# Mutating a nanobody against N-acetylglutamate synthase

The target is N-acetylglutamate synthase, or possibly one domain of it.

Target sequence: MKKNDSTFFNYDNRVFVSSKNTSNGEVDGRTHFVYHQEDAVVWAEYEGGEIVRGSLLGTADEKGNLHFCYHHINTSGTVRAGECKSTPHVLSDGRLQMHESWHWLNGDCSSGTSIIEEAEG

The site combines strands with loops, including a stretch near the target's N-terminus. The binder is a 117-residue nanobody, whose framework carries the binding loops CDR1, CDR2 and CDR3.

Starting nanobody: QLQLVESGGGLVQAGGSMRLSCAASGFSIEDLVGWHRQAPGKQRELVAKIVYGRTNYDDSVKGRFTISRDNTKNTVYLQMNSLKVEDTAVYYCAALEQPDDENDLYWGQGTQVTVSS

Backbone model:
């Protein structure tokens, strides 16, 4: 497991909210993500909106780029799973904004994009 | 072409002071710069950073180290006071540019700081 150098990017204990998603996604502005990190390993729990319970697990490289798989149960009771590449952008107030390119691994297996942004305070 | 070059390292007695410099070429230092260090047998760790004018320091150096920059010289500095033997490390400068699709993270080659007791 490659150790993360903790340059400008440390995801541990950071909370994100969704600000944009393509219409084929299920995460929206009511969804909250609680991120964690140990070395290069990143994981999170998410819920809210159409998400009853969700998890993601993946890795961070030295540039802070994330590559992870996610899965959740939606309000229809369906298990959805996908893969995502997530790139950090440091905002002028020091918060992170993640630009994400994802695709579903089940269902119609379509692709989409999203933006999640660190919650204030 | 794009590079960061550290200077100012060397041998210093415990309790002493030293200033490191990091000059950028091929790009302008923007609002995301920092200093890291790597001690023998340890992983590289953040020492200090400037994020849009706000400074942040590792707890082990607060009150002793000061990060600053001079935009006219495209240079970032680390003023190190009250040096301790545990500050011995290779010190690296880092800078981040954030283009639309992917961040560009630049590292210097490092400068050795050795604090003798």
């Amino acid at each position: 497991m490659k150790k993360n150098d903790s340059t400008f990017f440390n995801y541990d204990n950071r909370v994100f909210v969704s600000s944009k998603n393509t219409s084929n996604g299920e995460v929206d502005g009511r969804t909250h993500f609680v991120y964690h990190q140990e070395d290069a390993v990143v994981w999170a729990e998410y819920e809210g909106g159409e998400i009853v319970r969700g998890s993601l697990l993946g890795t961070a490289d030295e540039k802070g780029n994330l590559h992870f798989c996610y899965h959740h149960i939606n309000t229809s009771g369906t298990v959805r799973a996908g893969e995502c590449k997530s790139t950090p952008h440091v905002l002028s107030d020091g918060r992170l904004q993640m630009h994400e390119s994802w695709h579903w691994l089940n269902g119609d297996c379509s692709s989409g994009t999203s933006i999640i942004e660190e919650a204030e305070g | 072409q794009l590079q960061l070059v550290e200077s100012g390292g060397g041998l210093v007695q415990a309790g002493g002071s030293m200033r490191l410099s990091c000059a950028a070429s091929g790009f302008s230092i923007e609002d995301l710069v920092g200093w890291h260090r790597q001690a023998p047998g340890k992983q590289r760790e953040l020492v200090a950073k400037i994020v849009y004018g706000r400074t942040n320091y590792d707890d082990s150096v607060k009150g002793r180290f000061t990060i600053s920059r001079d935009n006219t010289k495209n240079t970032v500095y680390l003023q190190m006071n009250s040096l301790k033997v545990e500050d011995t490390a290779v010190y690296y400068c880092a800078a981040l540019e954030q283009p639309d699709d992917e961040n560009d993270l630049y590292w210097g080659q490092g400068t050795q700081v050795t604090v003798s007791s």

All structures and binding outcomes here are computed, not measured. Numbering runs sequentially along each chain and follows no antibody scheme. Each nanobody mutant is made from, and compared with, the working design, meaning the best so far.

## L32P

What does proline do at CDR1 position 32? Computed binding drops sharply. Leucine rests against target V90, whereas the mutant has no reliable placement. Proline may sacrifice that packing, distort the backbone, or both. L32 stays.

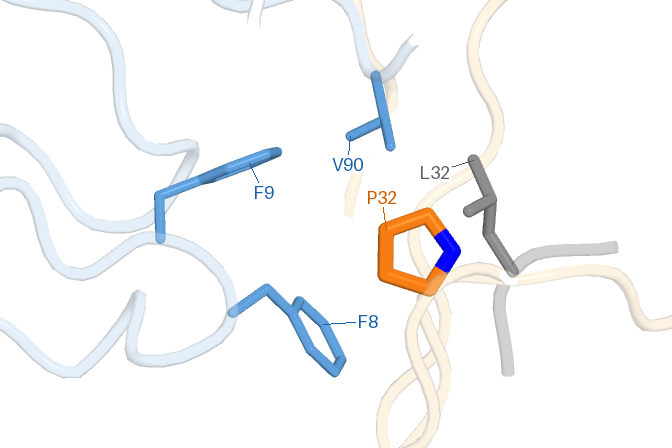
L32P beside target F8, F9 and V90, with the old side chain gray, the new one orange and target residues blue. Each close-up shows one of several predicted models, with close polar atoms joined by dashes; some don't hold up in repeat predictions, and the text doesn't count them.

## Q98Y/N103I

How does Q98Y/N103I fare in CDR3? The calculation strongly disfavors it. Q98 lies against target H89 and V90 and hydrogen-bonds to the V90 backbone, while N103 bonds to the backbone of target P88. Disrupting these bonds could explain the loss, but the mutant's pose is too uncertain to tell.

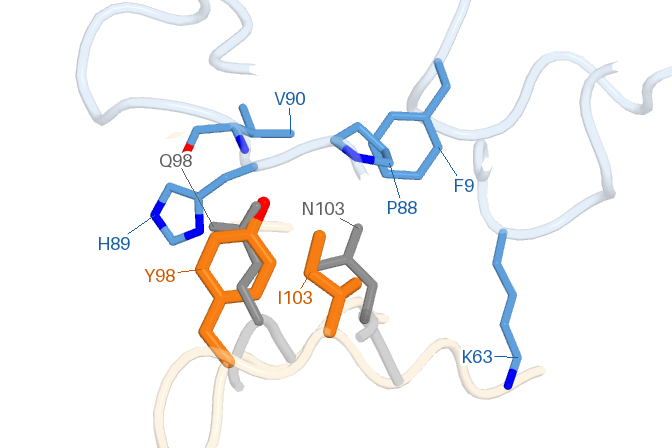
Q98Y/N103I laid onto the earlier design's pose, with target F9, K63, P88, H89 and V90.

## E97L/D100P/E102D

What follows from E97L/D100P/E102D, which alters acidic residues in CDR3? It is predicted to stabilize the complex and becomes the working design. E102 only grazes target T87, but the shorter D102 forms a salt bridge with positively charged target K63. Positions 97 and 100 lack steady contacts before and after. The bridge is a plausible cause, though the mutations arrive together.

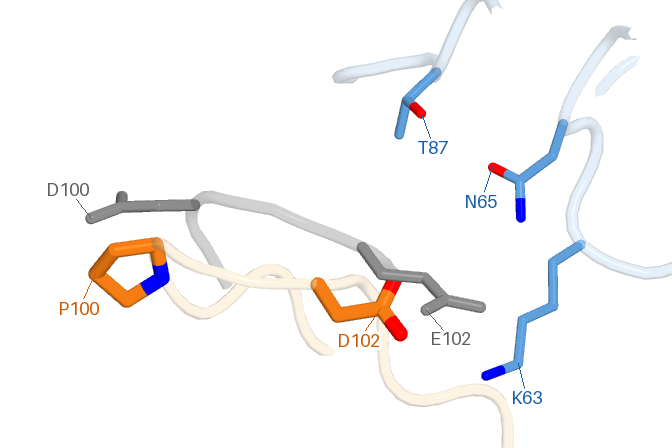
E102D and D100P with target K63, N65 and T87.

## Y52V/L105F

What if Y52V removes a ring from CDR2 while L105F adds one to CDR3? Computed binding falls steeply. Y52 covers target V90, L91 and S92 and bonds to the V90 backbone, while L105 fits against target F8, E62 and K63. The mutant finds no dependable pose, and either change in size could be responsible.

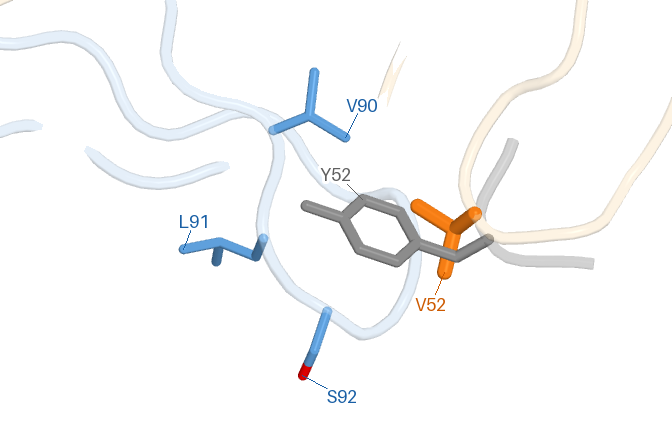
Y52V with target V90, L91 and S92.

## K49I/Y52V/D58K

How does CDR2 respond to K49I/Y52V/D58K? The mutant is predicted to destabilize the complex greatly. Beforehand, K49 only brushes target F8 and D58 has no steady partner. Removing the well-packed Y52 is therefore a suspect again, but the mutant cannot be placed with confidence.

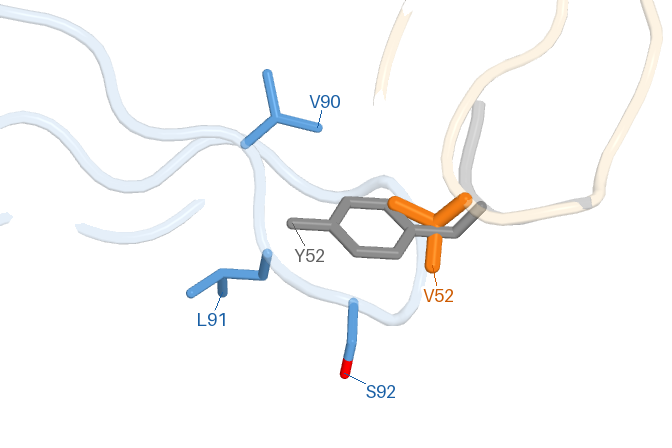
Y52V laid onto the earlier design's pose, with target V90, L91 and S92.

## P99L

Does P99L in CDR3 make a difference? Computed binding is about unchanged, and the mutation is not kept. Neither residue steadily touches the target. Framework W107 loses a hydrogen bond to target E62, apparently at little cost.

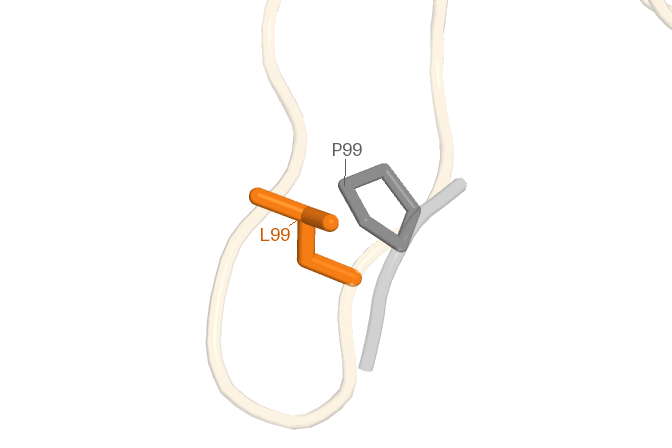
P99L, with no target residue close enough to draw.

## I29D

What happens when I29D puts a charge in CDR1? The calculation favors it, and it is carried forward. Neither side chain holds a target contact, so the effect seems indirect. Binder L32 and L46 now meet target F8, and binder V51 meets target V90. This hydrophobic packing may outweigh the loss of Y52's contacts with V90 and N103's bond to target P88.

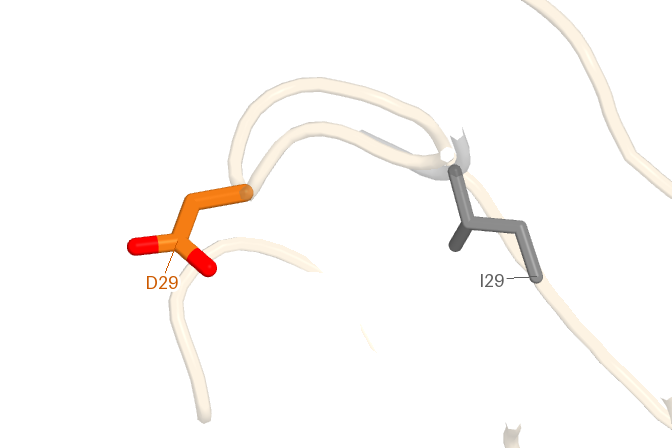
I29D with the old binder laid onto the new pose and no target residue close enough to draw.

## Y52K

What is the effect of Y52K in CDR2? Computed binding goes down. Lysine bonds to the backbone of target V90 but gives up tyrosine's packing against target L91 and S92. Binder L32, R54 and Q98 also lose contacts, although P99 gains packing with target H89. A broad ring seems to suit this surface better than a flexible, charged chain.

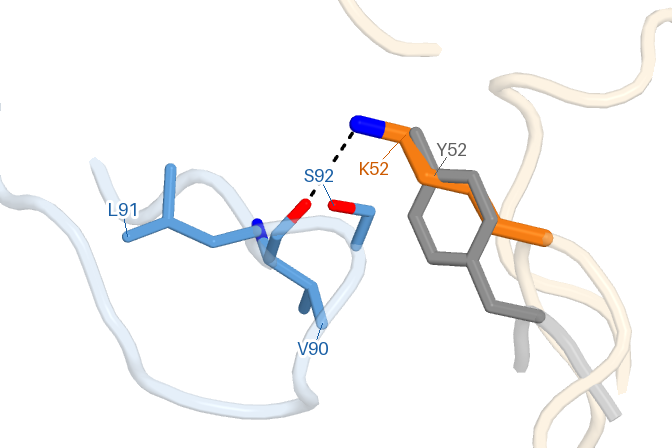
Y52K with target V90, L91 and S92.

## N103I

How does the CDR3 mutation N103I do alone? It is disfavored by the calculation. Asparagine hydrogen-bonds to target N65 and, through its own backbone, to target K63. Isoleucine merely skims K63, suggesting that this position needs a polar side chain.

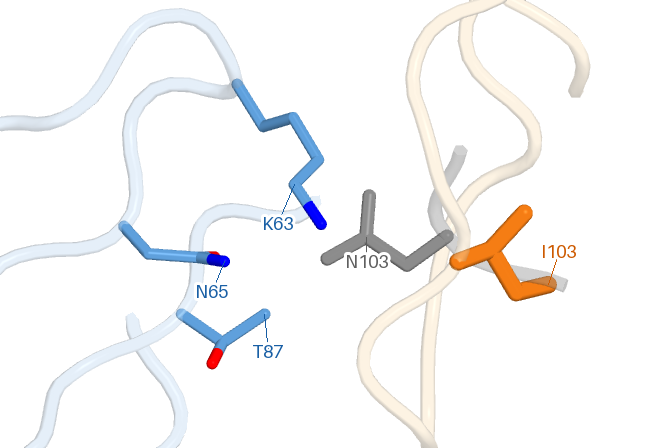
N103I with target K63, N65 and T87.

## R54L/L96I/P99L

What comes of R54L in CDR2 with L96I/P99L in CDR3? Predicted stability stays about level, so the working design stands. L54 gives up arginine's bonds to the backbones of target S92 and D93, and L99 loses a backbone bond to target H89. I96 keeps target F8 and F9 but loses K63. A salt bridge from D102 to target K63 and a bond from N103 to target P88 may compensate.

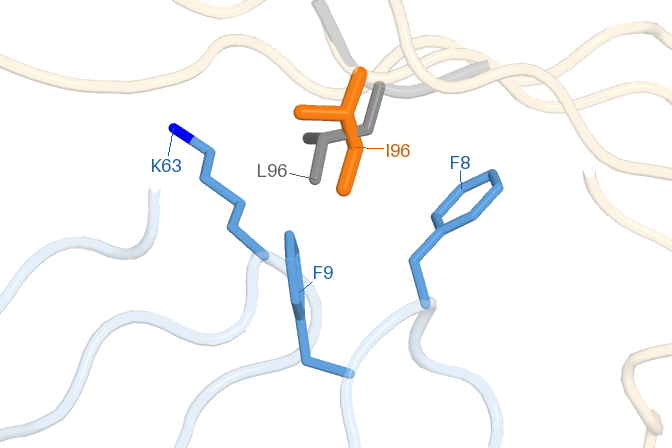
L96I with target F8, F9 and K63.

## L32W/P99L/D104E

How does enlarging a CDR1 residue with L32W combine with P99L/D104E in CDR3? The combination is predicted to destabilize the complex. W32 retains target F8, F9 and V90, and L99 keeps the bond to target H89. However, E104 loses aspartate's salt bridge with target K63, and binder L46 and K49 stop packing against F8. The lost bridge or crowding by tryptophan could outweigh bonds gained by D102 and N103.

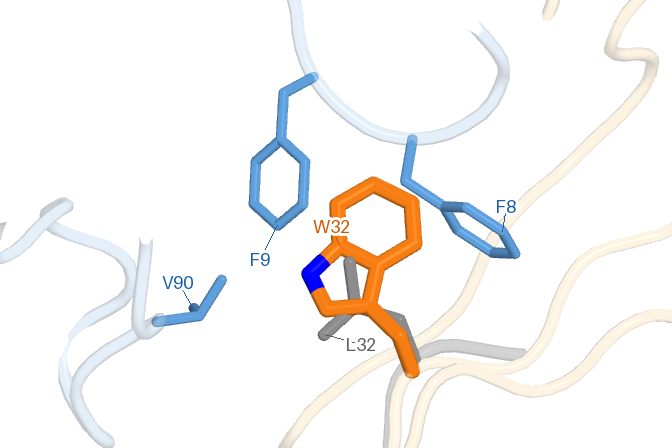
L32W with target F8, F9 and V90.

## R54L/L96V/D104E

Where does R54L/L96V/D104E lead? Computed binding declines. L96 reaches target F8, F9 and K63, but the smaller valine reaches only F8. E104 again loses the K63 bridge, and L54 touches target D93 without arginine's hydrogen bonds. No single mutation can be assigned the loss.

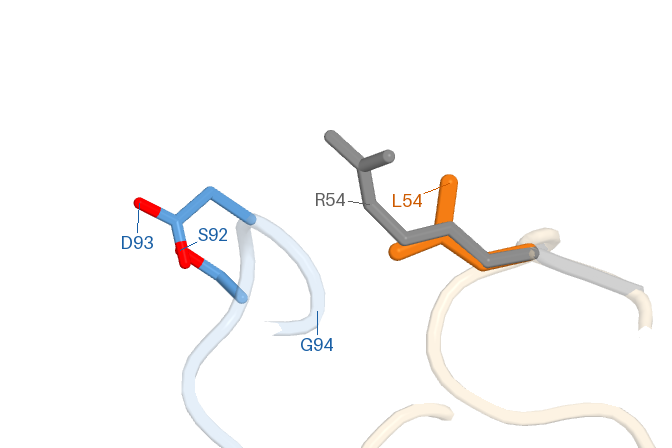
R54L with target S92, D93 and G94.

## K49M/Y52L/L105W

What about K49M/Y52L in CDR2 with L105W in CDR3? This mutant is heavily disfavored by the calculation. In the working design, K49 packs against target F8 and bonds to its backbone, Y52 covers target L91 and S92, and L105 meets target E62. Methionine cannot supply lysine's bond and tryptophan may be too bulky, but no trustworthy pose emerges to check this.

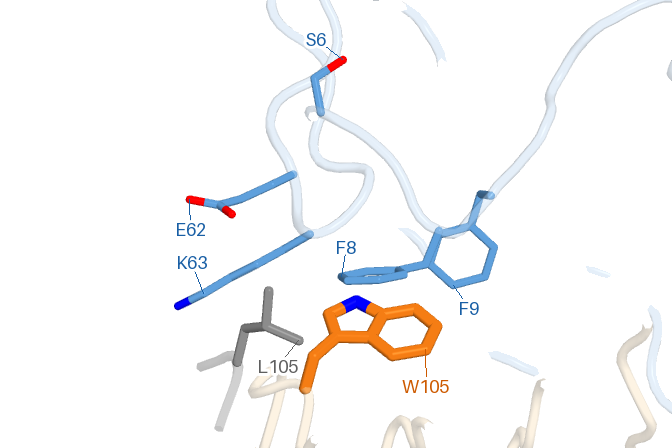
L105W with target S6, F8, F9, E62 and K63.

## R54L/P99L

What does R54L/P99L do with L96 left in place? Computed binding goes up, and both mutations join the working design. Local contacts do not explain this, since both positions lose hydrogen bonds. The benefit may lie elsewhere: D102 engages target K63 and N65, while N103 trades N65 for the backbone of target P88. The earlier, level R54L/L96I/P99L result implies that L96I cancels the gain.

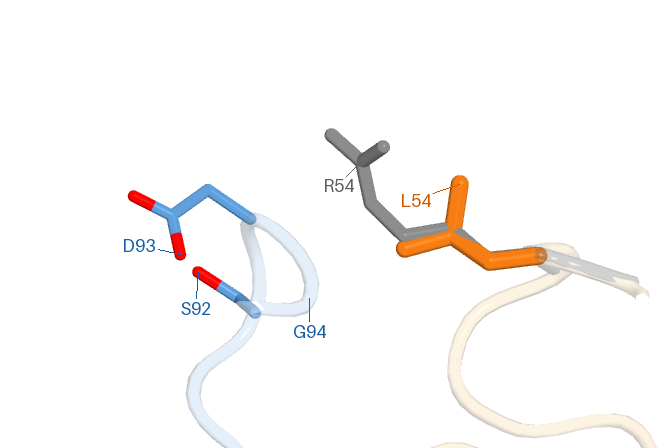
R54L with target S92, D93 and G94.

## L96I/D102E

How do the conservative CDR3 swaps L96I/D102E behave? They are predicted to destabilize the complex. I96 again loses target K63, and E102 exchanges aspartate's bonds with target K63 and N65 for a glancing contact with T87. Binder N103 also loses its bond to K63. Branching and length appear to matter even when chemical character is preserved.

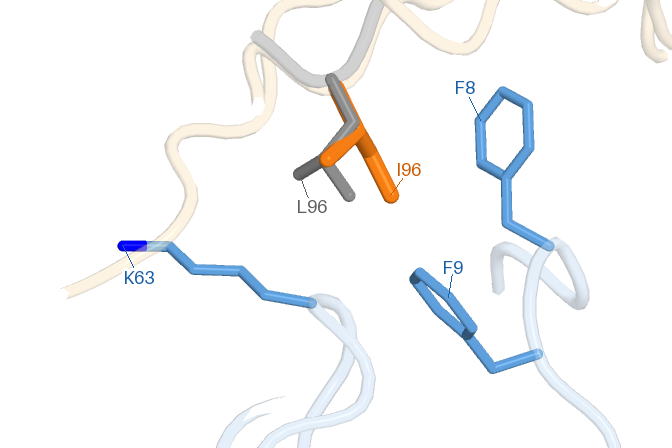
L96I with target F8, F9 and K63.

## L54H

What does L54H bring to CDR2? The calculation shows no clear preference, so L54 remains. Leucine only skirts the nearby loop, whereas histidine bonds to the backbones of target S92 and G94 and packs against D93 and G94. These bonds may simply replace bonds to water.

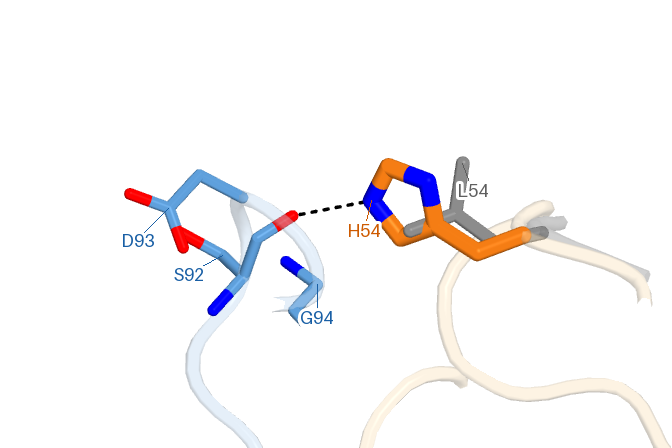
L54H with target S92, D93 and G94.

## The resulting design

The best design overall is I29D/R54L/E97L/P99L/D100P/E102D. Its computed binding is far above that of the start, and its interface is predicted with confidence.

Final sequence: QLQLVESGGGLVQAGGSMRLSCAASGFSDEDLVGWHRQAPGKQRELVAKIVYGLTNYDDSVKGRFTISRDNTKNTVYLQMNSLKVEDTAVYYCAALLQLPDDNDLYWGQGTQVTVSS

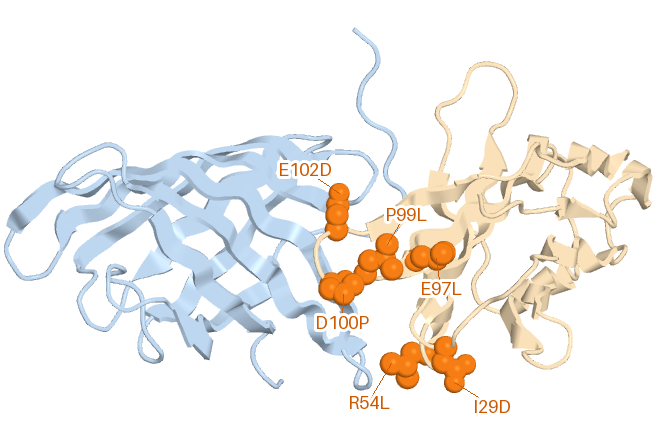
The whole final complex, with the target pale blue, the binder pale orange and side chains that differ from the start as orange spheres.

## What this target wants from a binder

The predictions favor hydrophobic cover for target F8, F9 and V90, supplied by binder L32, L46, V51, A94 and L96. Around this core, they favor keeping Y52's ring against target L91 and S92. Binder H36, L105 and W107 pack against target T7.

They also favor well-fitted polar groups: a short acid at 102 for target K63 and N65, and asparagine at 103 for K63 and the P88 backbone. Binder K49 and Q98 bond to the target backbone at F8 and V90, though neither is tested alone. Aspartate at 29 is favored without a steady contact, while extra hydrogen bonds at 54 bring no clear predicted gain.

The calculations argue against proline at 32, lysine at 52 and isoleucine at 96 or 103. Other replacements for Y52, aromatics at 32, 98 or 105, valine at 96 and glutamate at 102 or 104 also look unfavorable, but that evidence comes only from combined mutations.